# Reading a minibinder interface on a MIP18 family-like protein

Our target is a MIP18 family-like domain-containing protein from Pseudomonadota: MPTDAPPLDAPRFAYTGDAALEPEVLRALRRVVDPEMAVSIVELGLVYAVAVADDAVHARITMTSPACPVTELIVEDVVHELGKALDRSVEVEVVWDPPWTPERMSERARKALEGE

Our starting point is this 69-residue minibinder: QALRRRYASRYAAALERGRGAPKRVQLRELYRAFVDLVLEFVERGGMTPRIRRILRELWREAMAIVAAQ

Co-folded model of the target and the binder:
């Protein structure tokens, strides 16, 4: 399982598996939204890695804060959306290292929330 | 103003559907209503910083209601 978060300037997240499935994974994860920010977890840079195998998918995600009361809701939604898209078992690991920073957000998300 | 009332009614409907259920179930109903609203804008356009702020405010208000129950 990949242990690294993508580089800060990378477009999305580390992807391992059938390249033909990556667009479906991306579409599914874009539907998962952080309600504190009202932005997709993909746009926020909360998805660090996804590994797709024939019979399972593993997602490594983080949160903007360790005290986030909605972590379980987001994890459940990731399981739901990936399971629906890929029709296989889904495992989600919530990680805190490296810690998330606002620099991980896409340029679009940064502008949408407010610039400095 | 009419926009804020429409969004608030969706949260109110979700709270009503979860009345009497465990707080986790109520939170899931609220979360689904919130996500459906956000995705309507993301998928069809029209999301603005003002709309995003309204949705975030309503989420916090709804969370406070659930926490008080």
């Amino acid at each position: 399982m990949p242990t690294d978060a993508p580089p800060l300037d990378a477009p999305r997240f580390a992807y391992t598996g059938d390249a033909a499935l990556e667009p479906e994974v991306l579409r599914a994860l874009r539907r998962v939204v952080d309600p504190e920010m009202a932005v997709s977890i993909v746009e926020l840079g909360l998805v660090y890695a996804v590994a797709v195998a024939d019979d399972a998918v593993h997602a490594r995600i983080t949160m903007t804060s360790p005290a986030c009361p909605v972590t379980e809701l987001i994890v459940e939604d990731v399981v739901h959306e990936l399971g629906k898209a890929l029709d296989r078992s889904v495992e989600v690991e919530v990680v805190w290292d490296p810690p998330w920073t606002p620099e991980r957000m896409s340029e679009r998300a940064r502008k949408a929330l407010e610039g400095e | 103003q009419a926009l804020r009332r429409r969004y608030a009614s969706r949260y109110a409907a979700a709270l009503e559907r979860g009345r009497g259920a465990p707080k986790r179930v109520q939170l899931r109903e609220l979360y689904r209503a919130f996500v459906d609203l956000v995705l309507e804008f993301v998928e069809r356009g029209g999301m603005t910083p003002r709309i995003r702020r309204i949705l975030r405010e309503l989420w916090r208000e709804a969370m406070a209601i659930v926490a008080a129950q």

Let's begin with the site. The target offers a loop running from V33 to V39, with R31 just before it, and a second stretch from P69 to D77 that mixes hydrophobic and acidic side chains. The binder meets them with its second and third helices. The structures and effects we discuss are plausible predictions, all computed and none verified by measurement.

Each design is made from, and compared with, the best one so far, which we call the parent sequence. Mutations are always in the binder.

## R56V

We start on helix 3, where R56 hydrogen-bonds to the backbone of target E36 and rests against M37 and A38. Swapping it for valine is predicted to be affinity-neutral. Valine gives up the hydrogen bond but sits against target E36 and M37, so nonpolar contact with this loop may be enough. We keep the parent sequence.

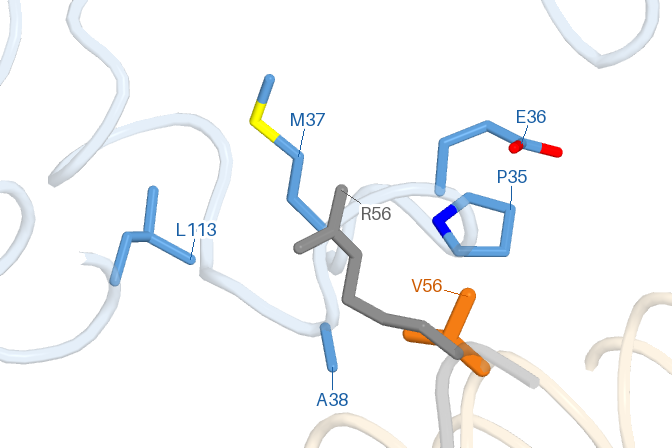
R56V beside target P35, E36, M37 and A38, with the old side chain gray, the new one orange and target residues blue. These views use one predicted model apiece and draw its polar contacts as dashes; only those that persist from model to model count as bonds in the text.

## R56H

Next, histidine replaces that same loop-binding arginine. Introducing R56H is expected to lower binding sharply. Histidine touches only target E36. Since valine does without the hydrogen bond, the likelier problem is a rigid, polar ring that fails to settle against target M37.

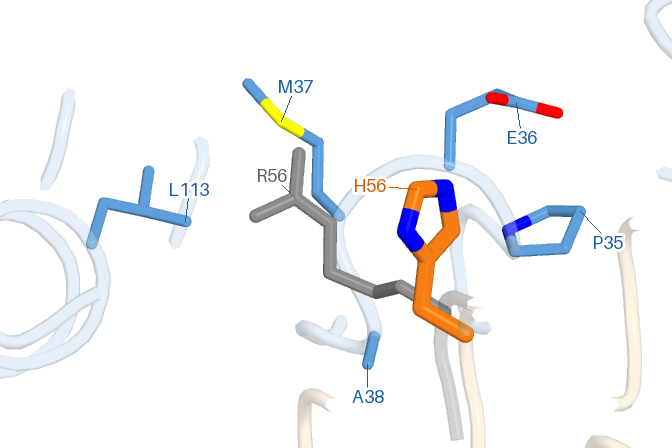
R56H beside target P35, E36, M37 and A38.

## R32D, V38L and L39D

Over on helix 2, R32 forms a salt bridge with target D77, V38 touches target V33, and L39 lies against target R31. With R32D, V38L and L39D together, predicted affinity is essentially unaltered.

L38 still meets target V33, but D32 has no lasting partner and D39 only grazes target R31. The binder also loses its E43 salt bridge and the hydrogen bond from Y31 to the target backbone. These contacts may be dispensable, or the mutations may offset one another. None is carried forward.

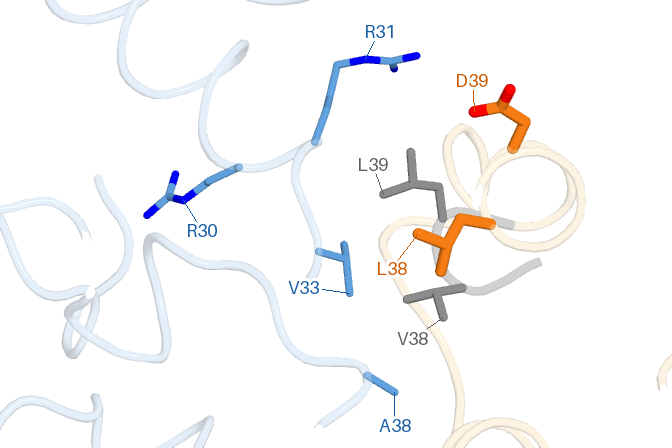
V38L and L39D with target R30, R31, V33 and A38.

## E43Q

Binder E43 pairs with target R31, and glutamine keeps its shape while removing its charge. There is reason to expect that E43Q makes binding neither stronger nor weaker. Q43 finds no stable contact, which suggests that the salt bridge adds little in this particular background. The parent sequence stays.

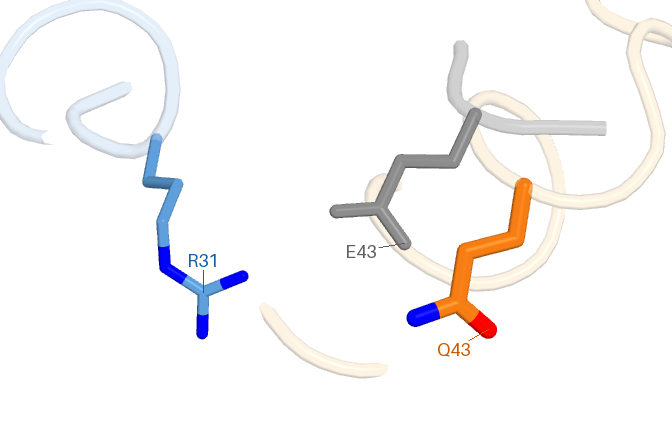
E43Q with target R31.

## L27I, F34D and E43L

Here binder L27 just brushes target L73, F34 covers target V33, P35 and A38, and E43 pairs with target R31. Now, when it comes to L27I, F34D and E43L together, predicted binding gets better, and this design becomes the parent sequence.

I27 lightly touches target V70 and L73, D34 keeps only target P35, and L43 hardly reaches target R31. But notice the neighbors: binder Y31 gains target V70 and I74 while losing its backbone hydrogen bond to V33, and target A38 picks up binder V38 while losing R56. Perhaps removing the bulky phenylalanine lets helix 2 settle differently, although we cannot credit any one mutation.

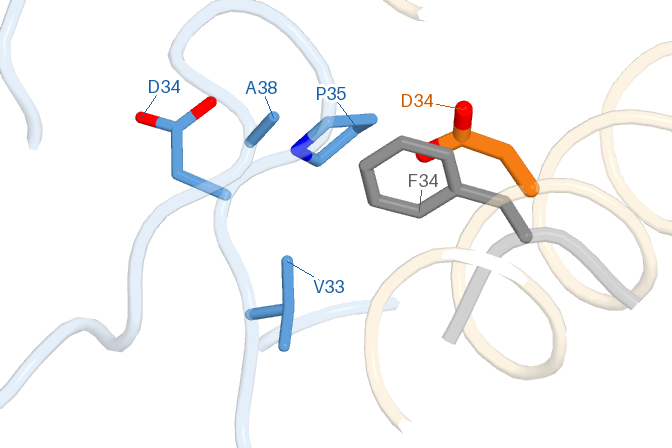
Binder mutation F34D with target V33, D34, P35 and A38.

## R56H in the new parent sequence

Binder R56 now has a salt bridge to target E116, alongside its hydrogen bond to the E36 backbone and its contact with M37. The R56H change is predicted to hurt binding badly. No reliable bound arrangement emerges, so we can only infer that histidine again fits this loop poorly.

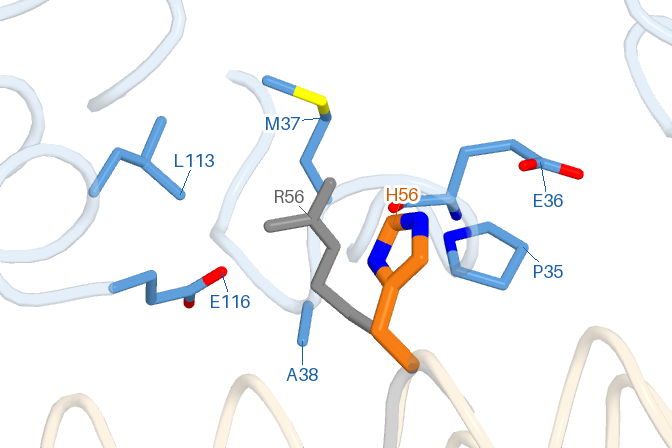
R56H laid onto the parent sequence's pose, near target E36, M37, A38 and E116.

## L39V

Binder L39 leans on target R31 and V33, and we shorten it to valine. The prediction marks L39V as strongly affinity-reducing, and the binder's placement becomes uncertain. Lost reach alone is a doubtful explanation, since aspartate is tolerated here in the earlier combination. Valine's branching close to the backbone may suit this helical position poorly, or the changed background may matter.

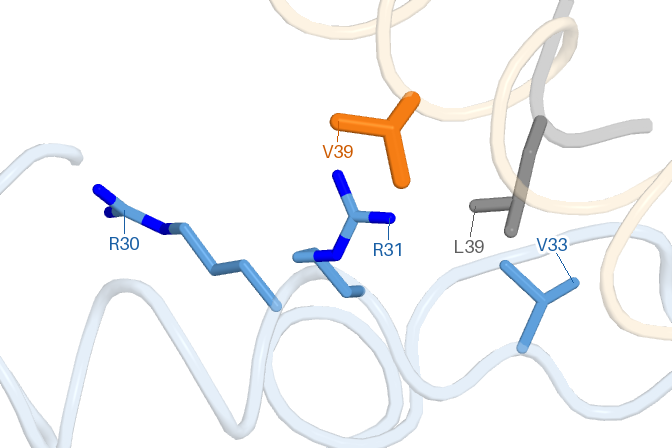
L39V with target R30, R31 and V33.

## V35L

Binder V35 also sits against target V33, and leucine adds one carbon. Introducing V35L is expected to lower binding a great deal. Leucine still touches target V33, so the contacts don't explain the drop. One possibility is that the longer side chain crowds a closely fitting spot.

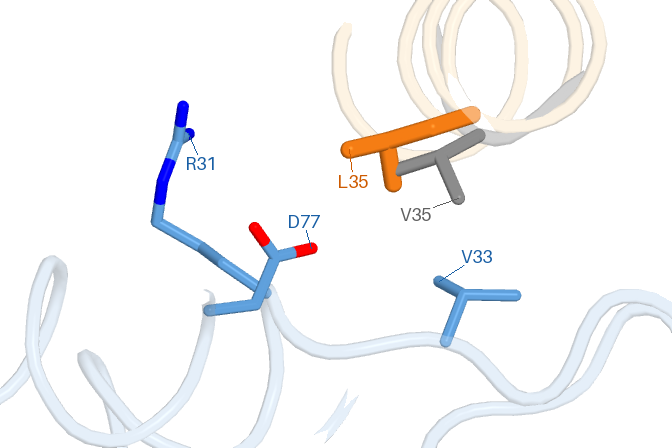
V35L with target R31, V33 and D77.

## L43E

Binder L43 makes only glancing contact with target R31, and this design returns it to glutamate. Predicted affinity for L43E is improved, giving us a new parent sequence that retains L27I and F34D.

The salt bridge with target R31 is back, and pairing opposite charges is the likely benefit. Remember, though, that E43Q is neutral in the starting sequence. The value of this pair may depend on its surroundings, or part of the gain may come from removing a poorly buried leucine.

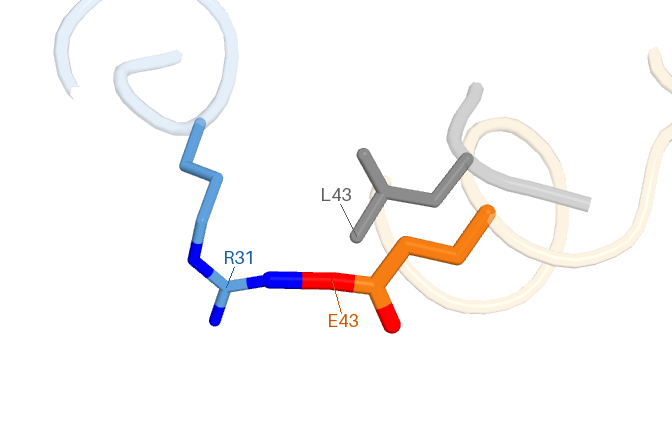
L43E with target R31.

## R28H, Y31R and R56H

Binder R28 touches target L73 and pairs with E76. Y31 nestles among target P35, V70, L73 and I74 and hydrogen-bonds to D77, while R56 holds target E36, M37 and E116. There is reason to expect that R28H, Y31R and R56H together make binding much weaker.

We get no trustworthy complex to inspect. Putting a charge in tyrosine's largely hydrophobic niche could be costly, but R56H is damaging by itself, so we cannot judge the other two.

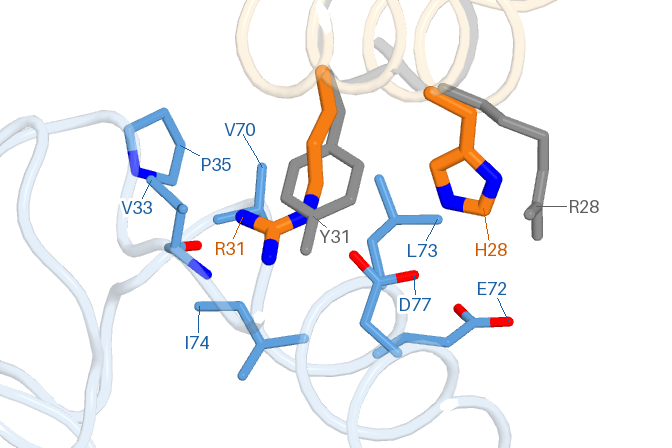
Y31R and R28H laid onto the parent sequence's pose, near target P35, V70, L73, I74 and D77.

## D34P

Binder D34 rests against target P35. Now, when it comes to D34P, modelled binding stays about where it was. Proline keeps that contact, binder R24 gains a salt bridge to target E72, and W59 loses its hydrogen bond to target E36. Proline often strains a helix, yet it appears tolerable here, suggesting that this position needs no negative charge. We stay with aspartate.

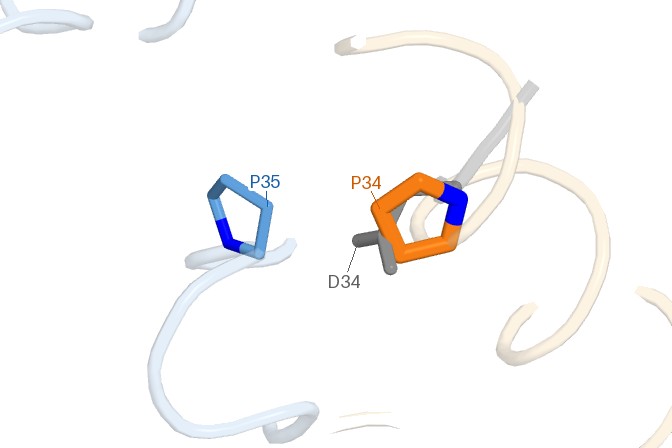
D34P with target P35.

## R60K

Binder R60 only skims target E36, and lysine preserves its charge. The R60K change is predicted to be neutral for binding. Lysine makes no persistent target contact, as we might expect for a peripheral position with little to lose. The parent sequence is unchanged.

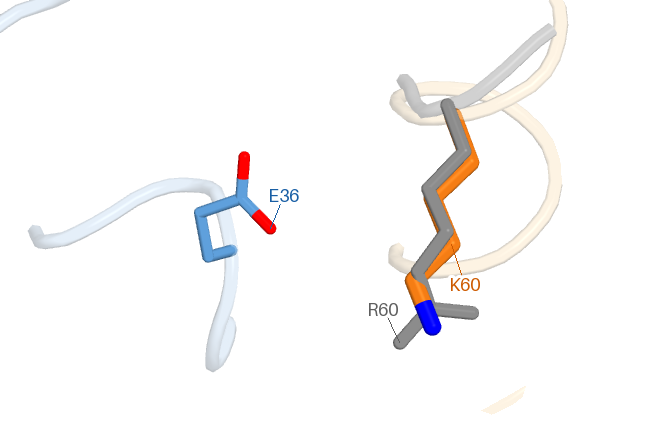
R60K with target E36.

## R52I

Binder R52 hydrogen-bonds to the backbone of target A38 and lies against V39. Replacing it with isoleucine is computed to be affinity-neutral.

Isoleucine loses the hydrogen bond but touches target V39, R108 and A112. Nearby, binder M47 gains packing and a backbone hydrogen bond with target R108, and binder P49 meets target A112. The new contacts plausibly balance the lost one, and we keep arginine.

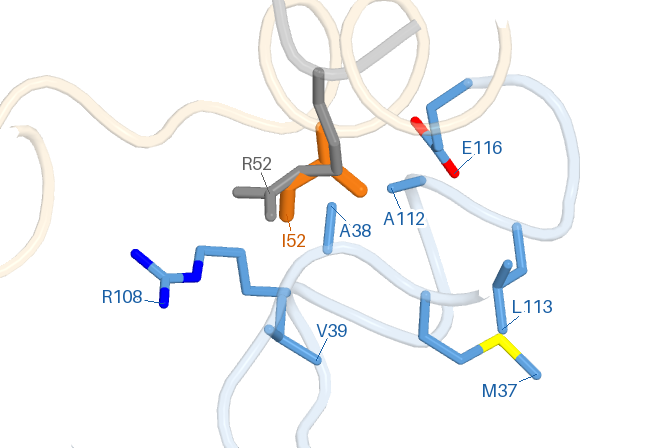
R52I with target A38, V39, R108 and A112.

## R56N

We return to binder R56, with its hold on target E36, M37 and E116, and try asparagine. Introducing R56N is expected to lower binding. This short, polar side chain only grazes the target loop from P35 to A38. Arginine and valine both pack against target M37, which again suggests that this contact matters.

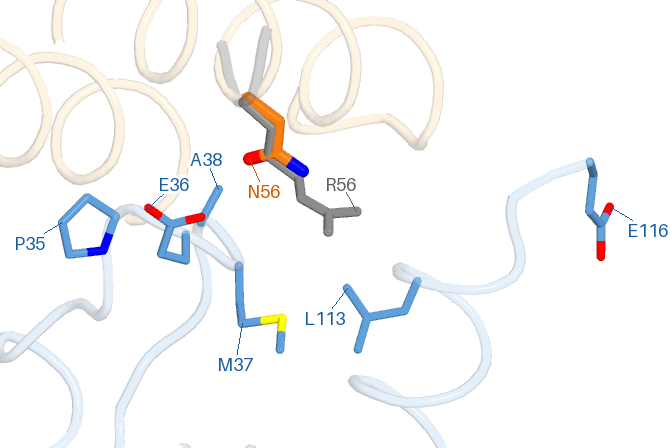
R56N with target P35, E36, M37 and A38.

## R52W

This time tryptophan takes the place of binder R52, beside target A38 and V39. Predicted affinity for R52W is severely compromised. The ring hydrogen-bonds to the backbone of target M37 and touches L113, but leaves V39. Both arginine and isoleucine keep that contact, so tryptophan may be too bulky to sit in the same place.

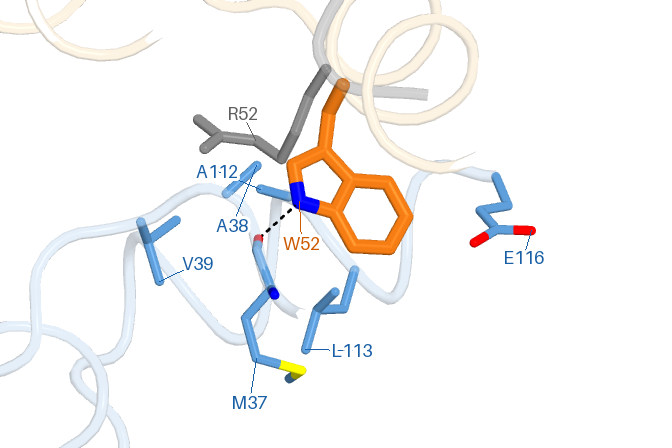
R52W with target M37, A38, V39 and L113.

## L15M, E29P and V35S

Binder L15, on helix 1, and E29, on helix 2, have no regular contact with the target, while V35 meets target V33. The combination of L15M, E29P and V35S is predicted to be strongly affinity-reducing, with no dependable docking arrangement. Proline could disturb helix 2, and serine could weaken a hydrophobic contact, but this design cannot separate the causes.

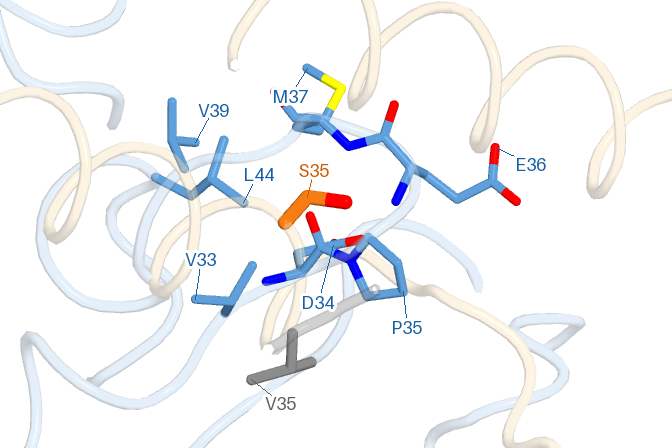
V35S laid onto the parent sequence's pose, near target V33, P35, E36 and M37.

## W59M

Binder W59 lies across target P35, E36 and V70 and hydrogen-bonds to E36. There is reason to expect that W59M makes binding far weaker. The complex is too uncertain for us to read new contacts. Presumably a slender, flexible methionine cannot replace a broad ring that spans both target loops.

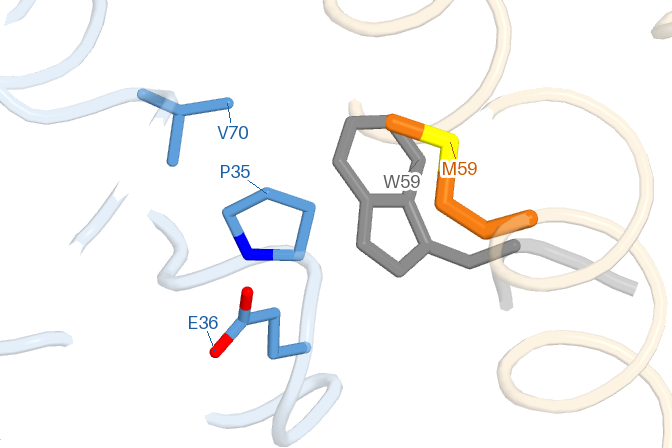
W59M with target P35, E36 and V70.

## I27L, V35S and W59F

Binder I27 brushes target P69, V70 and L73, V35 meets target V33, and W59 spans target P35, E36 and V70. Now, when it comes to I27L, V35S and W59F together, predicted binding gets much worse.

L27 settles against target L73, and S35 still touches target V33. F59 keeps target P35 and V70 but loses E36, while binder Y31 trades its contact with target V70 for a hydrogen bond to the V33 backbone. The smaller ring and the polar serine are both plausible causes, though neither is tested alone.

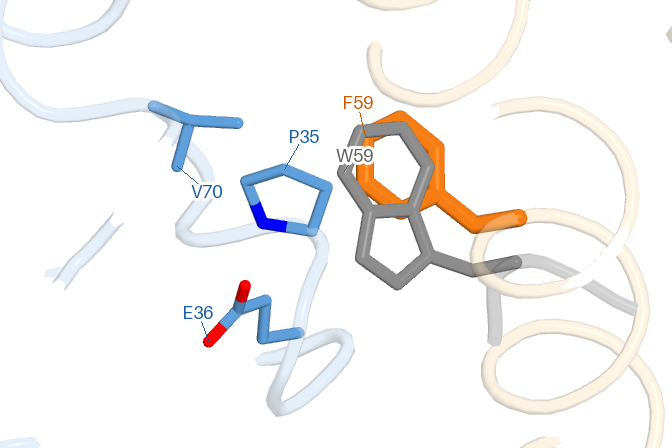
W59F with target P35, E36 and V70.

## What this target wants from a binder

Our best design overall is the parent sequence established by L43E: QALRRRYASRYAAALERGRGAPKRVQIRELYRADVDLVLEFVERGGMTPRIRRILRELWREAMAIVAAQ

It differs from the start only by L27I and F34D, whose separate contributions we don't know. Its predicted binding is far better, and its interface is modelled with confidence.

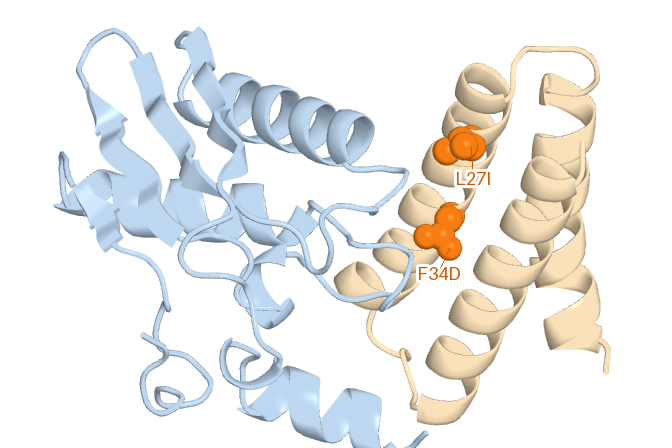
The final complex, with the target pale blue, the binder pale orange and the side chains changed by L27I and F34D as orange spheres.

So what do the predictions favor? On helix 2, the favored interface places tyrosine at 31, where its ring meets target P35, V70, L73 and I74 and its hydroxyl reaches D77. Binder V35, V38 and L39 gather around target V33, and shape appears to matter, since both V35L and L39V fare badly. Isoleucine at 27 goes well with a small residue at 34, either aspartate or proline. Around this core, binder R28, R32 and E43 complement target E76, D77 and R31, although salt bridges are not uniformly necessary.

On helix 3, the predictions favor tryptophan at 59 to span the two target loops, with binder M63 and P49 adding contacts to target P69 and G115. Position 56 does best with a side chain that packs against target M37, as arginine does and valine does in the starting background. Position 52 accepts arginine or isoleucine against target V39.

The predictions argue against histidine or asparagine at 56, tryptophan at 52 and methionine at 59. Serine at 35, proline at 29, arginine at 31 and phenylalanine at 59 also deserve caution, though we see them only in combination.